Side-chain replacements in a minibinder against a Streptomyces WXG100 protein

The target was a WXG100 family type VII secretion target from Streptomyces.

Target sequence: MADVTLEVQRANAAIDDMVKANTDMVNALTELLSQLGPLKASFSGQTATVYTDFQNQANAAIETMNSQFGMGAQSLKEMVDGQVAGDKRGSGMF

Starting minibinder sequence: MSEEEREREERRERRERIIREQEELVEEAEGIIEKFKTILELLEEIEDSEEIEILRRFIRRLRRLLRRFERPIDRLKRAIRRL

Modelled complex:
């Protein structure tokens, strides 16, 4: 009875921690790009090329974390919550 | 095996697959951050240190954030296996 509920609570807490870590990562990458904009003028031609490559990679990471990681975490949360609903039919909690 | 047991196993397998996909996304982000660390080292050889210090602090924060994924993912994997 309480064992499934406890494991669902643990799963949701872990998913929440993953979501918070993802949000903080996206915010940090976004801040980094904001800080890098003014610094670009300080770089020479070769260094500016390396910096631009990093900008592209950081933008790709932001997009990936916002879309794919966030959607996967939400799907996991919905599936874990659905597990409780399915088990309730057997426990008599309707 | 009953139909209910098969459905439960299928849901468990889907959850585990999504978790592996999340781990892969975190690994991709780690690779990008390590590439940035390499770029920062090259910049340190070429440019002055003040702007580099700002970038170094960001790389430390990003690496710390990456480590925050490890324990929640492990906890989730253990909880899912018990469902």
């Amino acid at each position: 009875m309480a064992d499934v509920t406890l494991e669902v609570q643990r799963a949701n807490a872990a998913i929440d921690d993953m979501v918070k870590a993802n949000t903080d990562m996206v915010n940090a990458l976004t801040e980094l790009l904001s800080q890098l904009g003014p610094l670009k003028a300080s770089f020479s031609g070769q260094t500016a090329t390396v910096y631009t490559d990093f900008q592209n990679q950081a933008n790709a990471a932001i997009e990936t974390m916002n879309s794919q990681f966030g959607m996967g975490a939400q799907s996991l949360k919905e599936m874990v919550d659905g597990q409780v609903a399915g088990d309730k039919r057997g426990s008599g909690m309707f | 095996m009953s139909e209910e047991e098969r459905e439960r196993e299928e849901r468990r397998e889907r959850r585990e697959r999504i978790i592996r996909e999340q781990e892969e996304l975190v690994e991709e982000a780690e690779g990008i951050i390590e590439k940035f660390k390499t770029i920062l080292e090259l910049l340190e050889e070429i440019e002055d240190s003040e702007e580099i210090e700002i970038l170094r602090r960001f790389i430390r924060r990003l690496r710390r954030l990456l480590r925050r994924f490890e324990r929640p993912i492990d906890r989730l994997k253990r909880a899912i296996r018990r469902l």

All structures and outcomes described here were predicted computationally, and none has been tested in the laboratory.

The first design changed the binder's Phe36 to Tyr and Arg75 to His, and was predicted to bind far worse than the starting sequence, which remained the template. Phe36 in helix 1 had rested against the target's Leu32 and Phe54, whereas Tyr kept only Phe54. In helix 2, His75 lost the salt bridge that Arg had made with target Asp17. Either a hydroxyl in a hydrophobic patch or the missing charge pair could have been responsible.

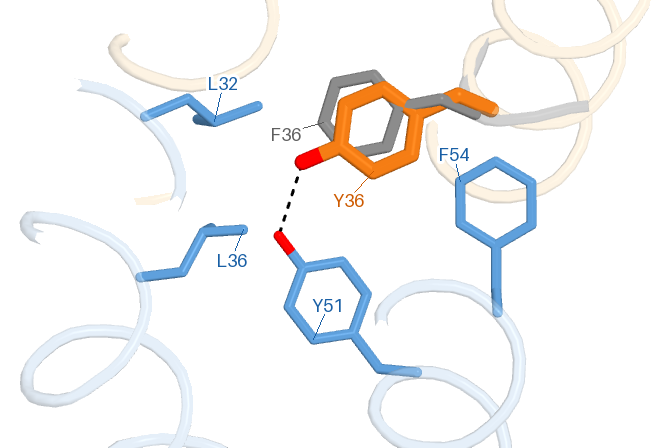
Phe36 to Tyr beside target Leu32, Leu36, Tyr51 and Phe54, with the old side chain gray, the new one orange and target residues blue. Here and below, any dashes link polar atoms that lie close in one sampled model; the text goes by what most predictions agree on, which may be fewer bonds.

Replacing Leu66 with Asp in helix 2 left predicted binding about the same, and the template was kept. Leu had lain against target Met25, which Asp only grazed, suggesting that this contact contributed little.

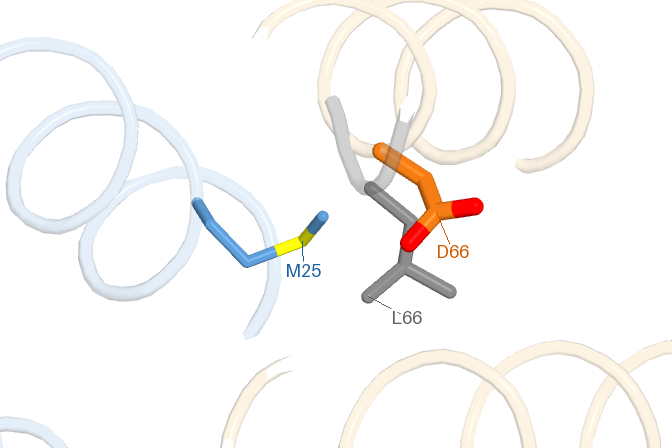
Leu66 to Asp beside target Met25.

Arg8 to Glu with Phe36 to Ala was expected to reduce affinity and was not retained. Neither residue at position 8 made steady contact with the target. Ala36 lost target Leu32 and hardly reached Phe54, so reduced hydrophobic packing was the likelier cause, although the two effects were not separated.

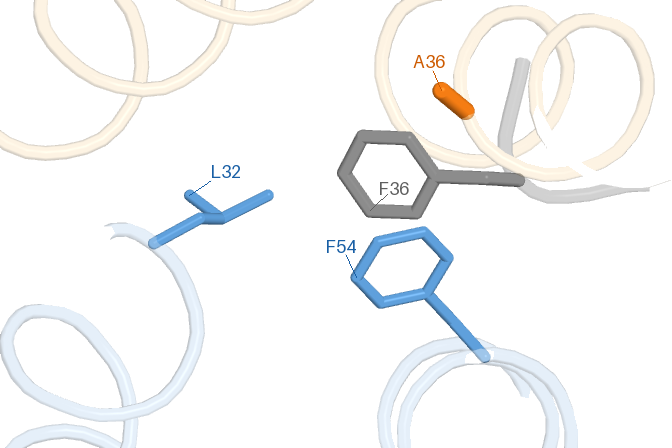
Phe36 to Ala near target Leu32 and Phe54.

The next design, Ile19 to Leu and Ile73 to Leu, was predicted to bind worse and was set aside. Each Leu kept the target partner of its predecessor, Leu76 for position 19 in helix 1 and Met18 for position 73 in helix 2. Contacts elsewhere were both gained and lost, leaving no clear explanation.

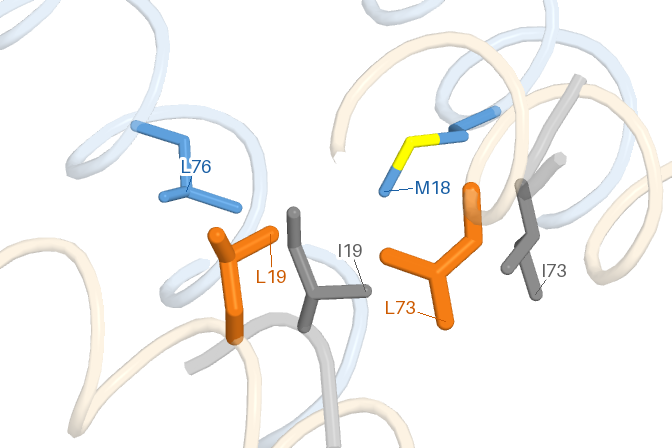
Ile19 to Leu and Ile73 to Leu with target Met18 and Leu76.

With Glu47 changed to Asp and Phe58 to Tyr, the binder was predicted to bind far better, and this design became the template. At the end of helix 1, Glu47 had only brushed the target, but the shorter Asp settled against target Phe43 and hydrogen-bonded to Tyr51. Tyr58 in helix 2 preserved the ring's contacts with target Glu31, Leu32 and Gln35. The binder's Glu28 also gained a hydrogen bond to target Thr64. The new polar bonds may have helped, but neither replacement could be credited alone.

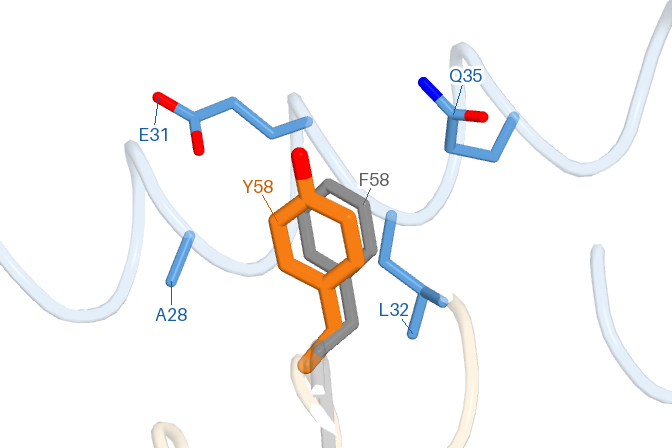
Phe58 to Tyr among target Ala28, Glu31, Leu32 and Gln35.

Lys35 to Glu together with Leu65 to Ala was expected to reduce affinity greatly, and both were discarded. Position 35 in helix 1 scarcely met target Gln57 with either charge. Ala65 in helix 2 still touched target Asp24 and Met25, though it offered less surface than Leu. Hydrogen bonds from the binder's Gln22 and Glu28 disappeared, so part of the cost may have been indirect.

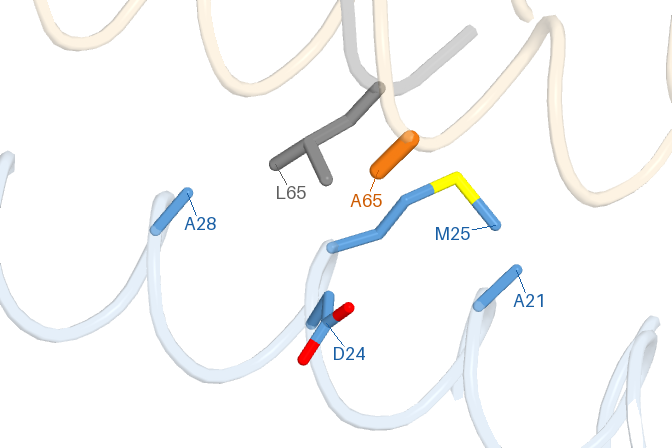
Leu65 to Ala near target Ala21, Asp24, Met25 and Ala28.

A design carrying Leu66 to Ile and Leu83 to Val was predicted to bind far worse, leaving the template unchanged. Ile66 withdrew from target Met25, as Asp had done without evident cost. The terminal Val83 added contacts with target Val8 and Gln83, including a backbone hydrogen bond. These gains were perhaps outweighed by the loss, again, of the hydrogen bonds from the binder's Gln22 and Glu28.

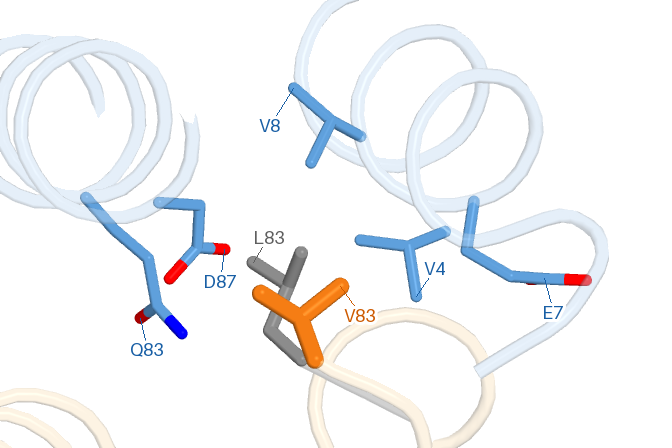
Leu83 to Val with target Val4, Glu7, Val8, Gln83 and Asp87.

Changing Leu25 to Phe in helix 1 was expected to enhance affinity, and the replacement was carried forward. Phe met the same target residues as Leu, namely Thr64, Gln68 and Phe69. The broader ring presumably covered this surface more fully and suited its aromatic neighbor.

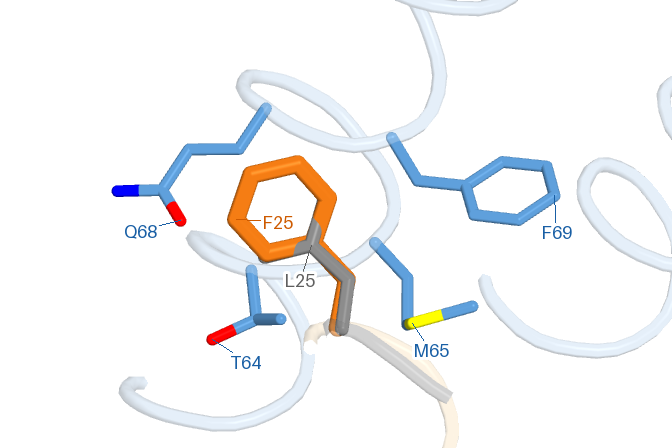
Leu25 to Phe against target Thr64, Met65, Gln68 and Phe69.

Lys35 to Tyr and Arg61 to Lys gave a design predicted to bind far worse, which was dropped. Tyr35 made firmer contact with target Gln57. Lys61 in helix 2 stayed against target Ala28 but lacked the salt bridge to Glu31 made by the longer Arg. The binder's Glu28 also let go of target Thr64. The broken bridge was a plausible contributor, but so was the change at position 35.

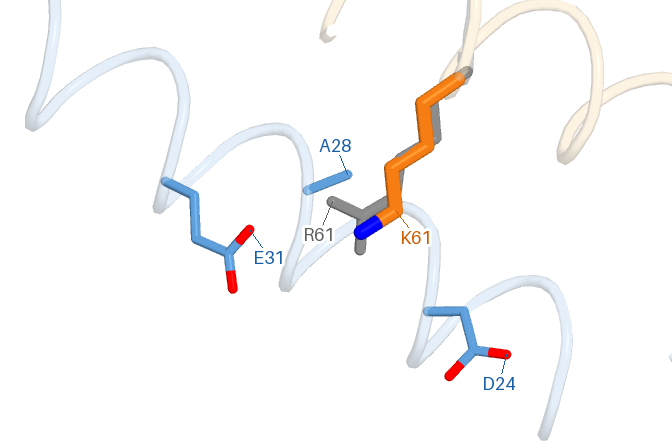
Arg61 to Lys near target Asp24, Ala28 and Glu31.

When Phe36 was changed to Ile, the design was predicted to bind better and became the template. Phe had by then been surrounded by target Leu29, Leu32, Phe54, Gln57 and Ala58. The binder shifted on the target, placing Ile36 against Met25 and Met65, whose flexible side chains can mold around a branched hydrocarbon. In the new pose, the binder's Ile18 reached target Val80 and Gln83, and its Glu21 hydrogen-bonded to target Ser75. The benefit may therefore have come from the whole rearrangement.

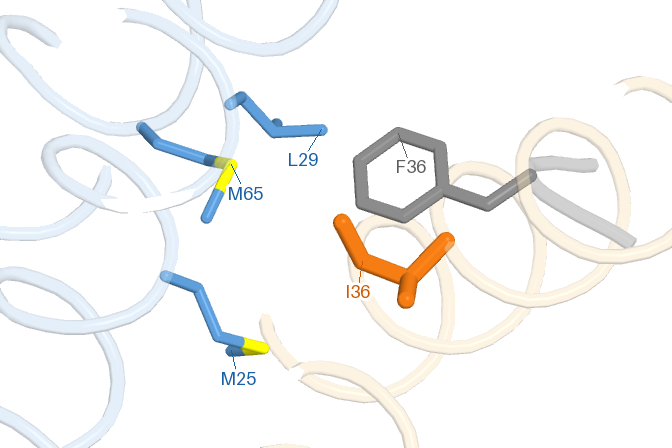
Phe36 to Ile with target Met25, Leu29 and Met65, the old binder superimposed on the new pose.

Glu50 to Ile, in the loop between the helices, made no appreciable difference to expected affinity and was not adopted. Both side chains leaned on target Phe43 and Thr47, which suggested that this site had little preference between charged and hydrophobic residues.

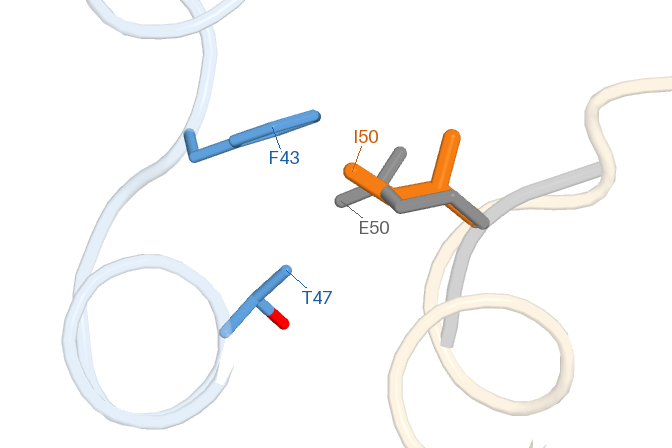
Glu50 to Ile beside target Phe43 and Thr47.

The design with Glu21 changed to Ala in helix 1 was predicted to bind about as well as the template, which was kept. Ala gave up the hydrogen bond to target Ser75 and most of the contact with Leu76 and Met79. A new salt bridge between the binder's Arg14 and target Asp87 may have compensated.

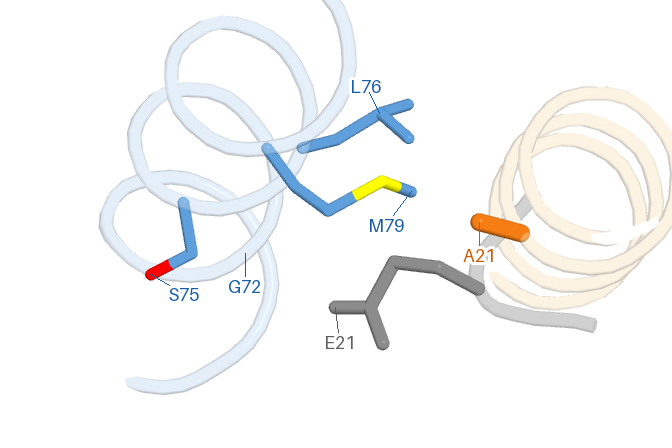
Glu21 to Ala near target Gly72, Ser75, Leu76 and Met79.

Leu55 to Met with Phe69 to Gln, both in helix 2, was expected to reduce affinity and was not taken further. Position 55 traded target Leu32 for Leu36. The binder's Phe69 had nestled among target Met18, Ala21, Asn22, Met25 and Phe69, of which Gln retained only Ala21 and Met25. A polar amide probably filled this largely hydrophobic site poorly, though Met55 may have shared the cost.

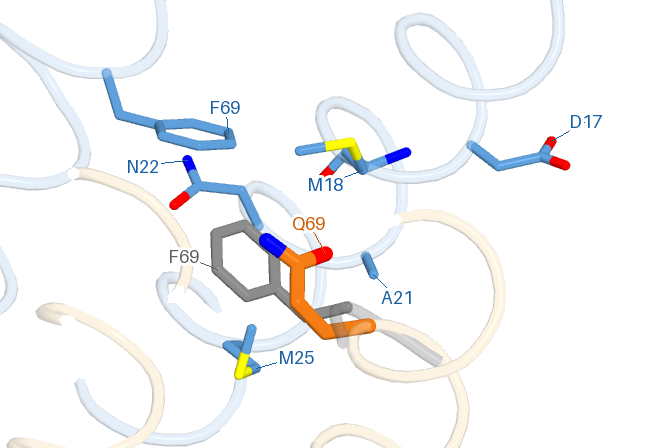
Phe69 to Gln among target Asp17, Met18, Ala21, Asn22, Met25 and Phe69.

After replacement of Glu45 with Leu, late in helix 1, the binder was predicted to bind far worse, and Glu was retained. Glu had touched target Val50, while Leu found no steady partner. The pose moved, undoing the contacts that the binder's Ile18 and Glu21 had gained in the earlier shift. That movement may explain the result better than the small local loss.

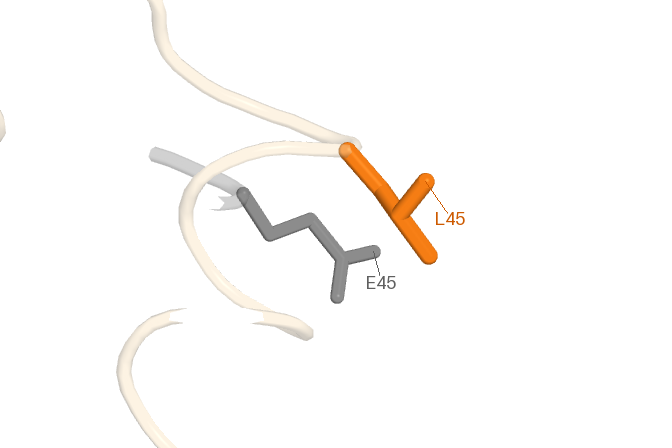
Glu45 to Leu, with the old binder superimposed on the new pose and no target residue near enough to draw.

Leu62 to Ile in helix 2 was expected to reduce affinity greatly, so the template stood. Ile kept target Ala28 and Leu29 and added Met25 and Leu32, but the distant binder residue Ile18 lost target Val80 and Gln83. Branching nearer the backbone may have altered how the helices were seated, at a cost that extra local contacts could not offset.

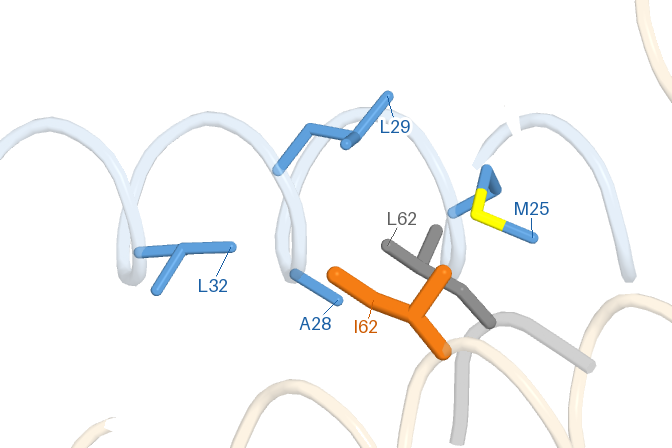
Leu62 to Ile against target Met25, Ala28, Leu29 and Leu32.

A design changing Phe25 to Met was predicted to bind worse and was discarded. In the template's pose, the ring occupied a hollow formed by target Ile15, Met18, Phe69, Gly72, Ala73 and Leu76. Met lay instead along target Thr64, Met65, Gln68 and Phe69. Together with the earlier comparison against Leu, this suggested a preference for a broad, rigid ring.

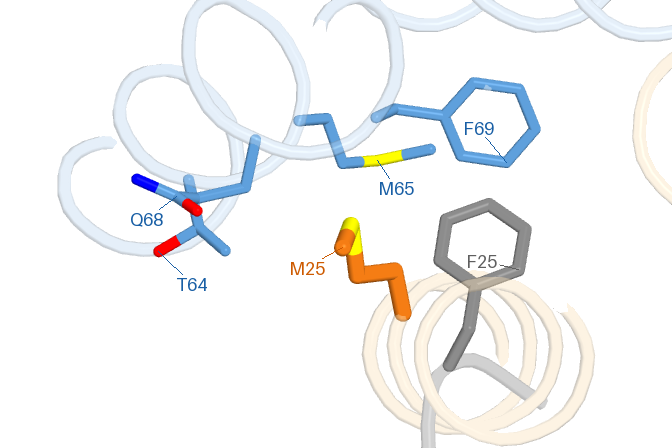
Phe25 to Met with target Thr64, Met65, Gln68 and Phe69, the old binder superimposed on the new pose.

Lys35 to Met was expected to reduce affinity greatly and was not kept. Lys had lain against target Ala61 and Thr64, whereas Met met Gln57, and the binder's Glu21 lost its hydrogen bond to target Ser75. Lys made no salt bridge to the target, so the contacts did not show why it mattered. Every design that replaced it fared far worse in the predictions, although only this one changed it alone.

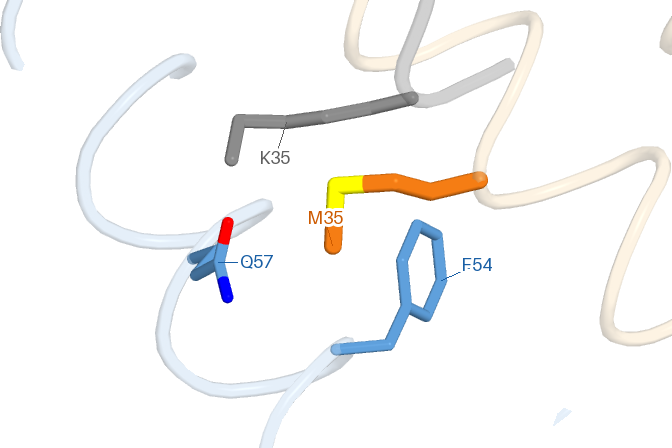
Lys35 to Met near target Phe54 and Gln57, the old binder superimposed on the new pose.

The best design combined Leu25 to Phe, Phe36 to Ile, Glu47 to Asp and Phe58 to Tyr. It was predicted to bind far better than the starting sequence, with a confidently modelled interface.

Final sequence: MSEEEREREERRERRERIIREQEEFVEEAEGIIEKIKTILELLEEIDDSEEIEILRRYIRRLRRLLRRFERPIDRLKRAIRRL

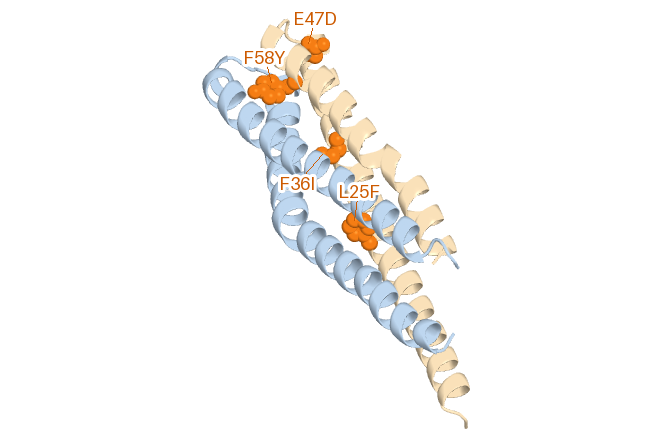
The final complex, with the target pale blue, the binder pale orange and side chains that differ from the start as orange spheres.

Overall, the predictions favored hydrophobic side chains of particular shapes along both binder helices. These were an aromatic ring at position 25 near target Phe69, Ile at 36 against target Met25 and Met65, Leu at 62 against target Ala28 and Leu29, and probably Phe at 69 beside target Met18. In the final model, polar contacts bordered this core, with the binder's Arg61, Arg68 and Arg75 pairing with target Glu31, Asp24 and Asp17, respectively, and its Tyr58 hydrogen-bonding to target Glu31. Asp47 and Tyr58 were favored as a pair, although Asp47 no longer made steady contact in the final pose. Binder positions 21, 50 and 66 tolerated the replacements tried. The predictions argued against replacing Lys35 or Glu45 with hydrophobic residues and against Ile at 62, and, less certainly, against small or polar residues in the core and the loss of the arginine salt bridges.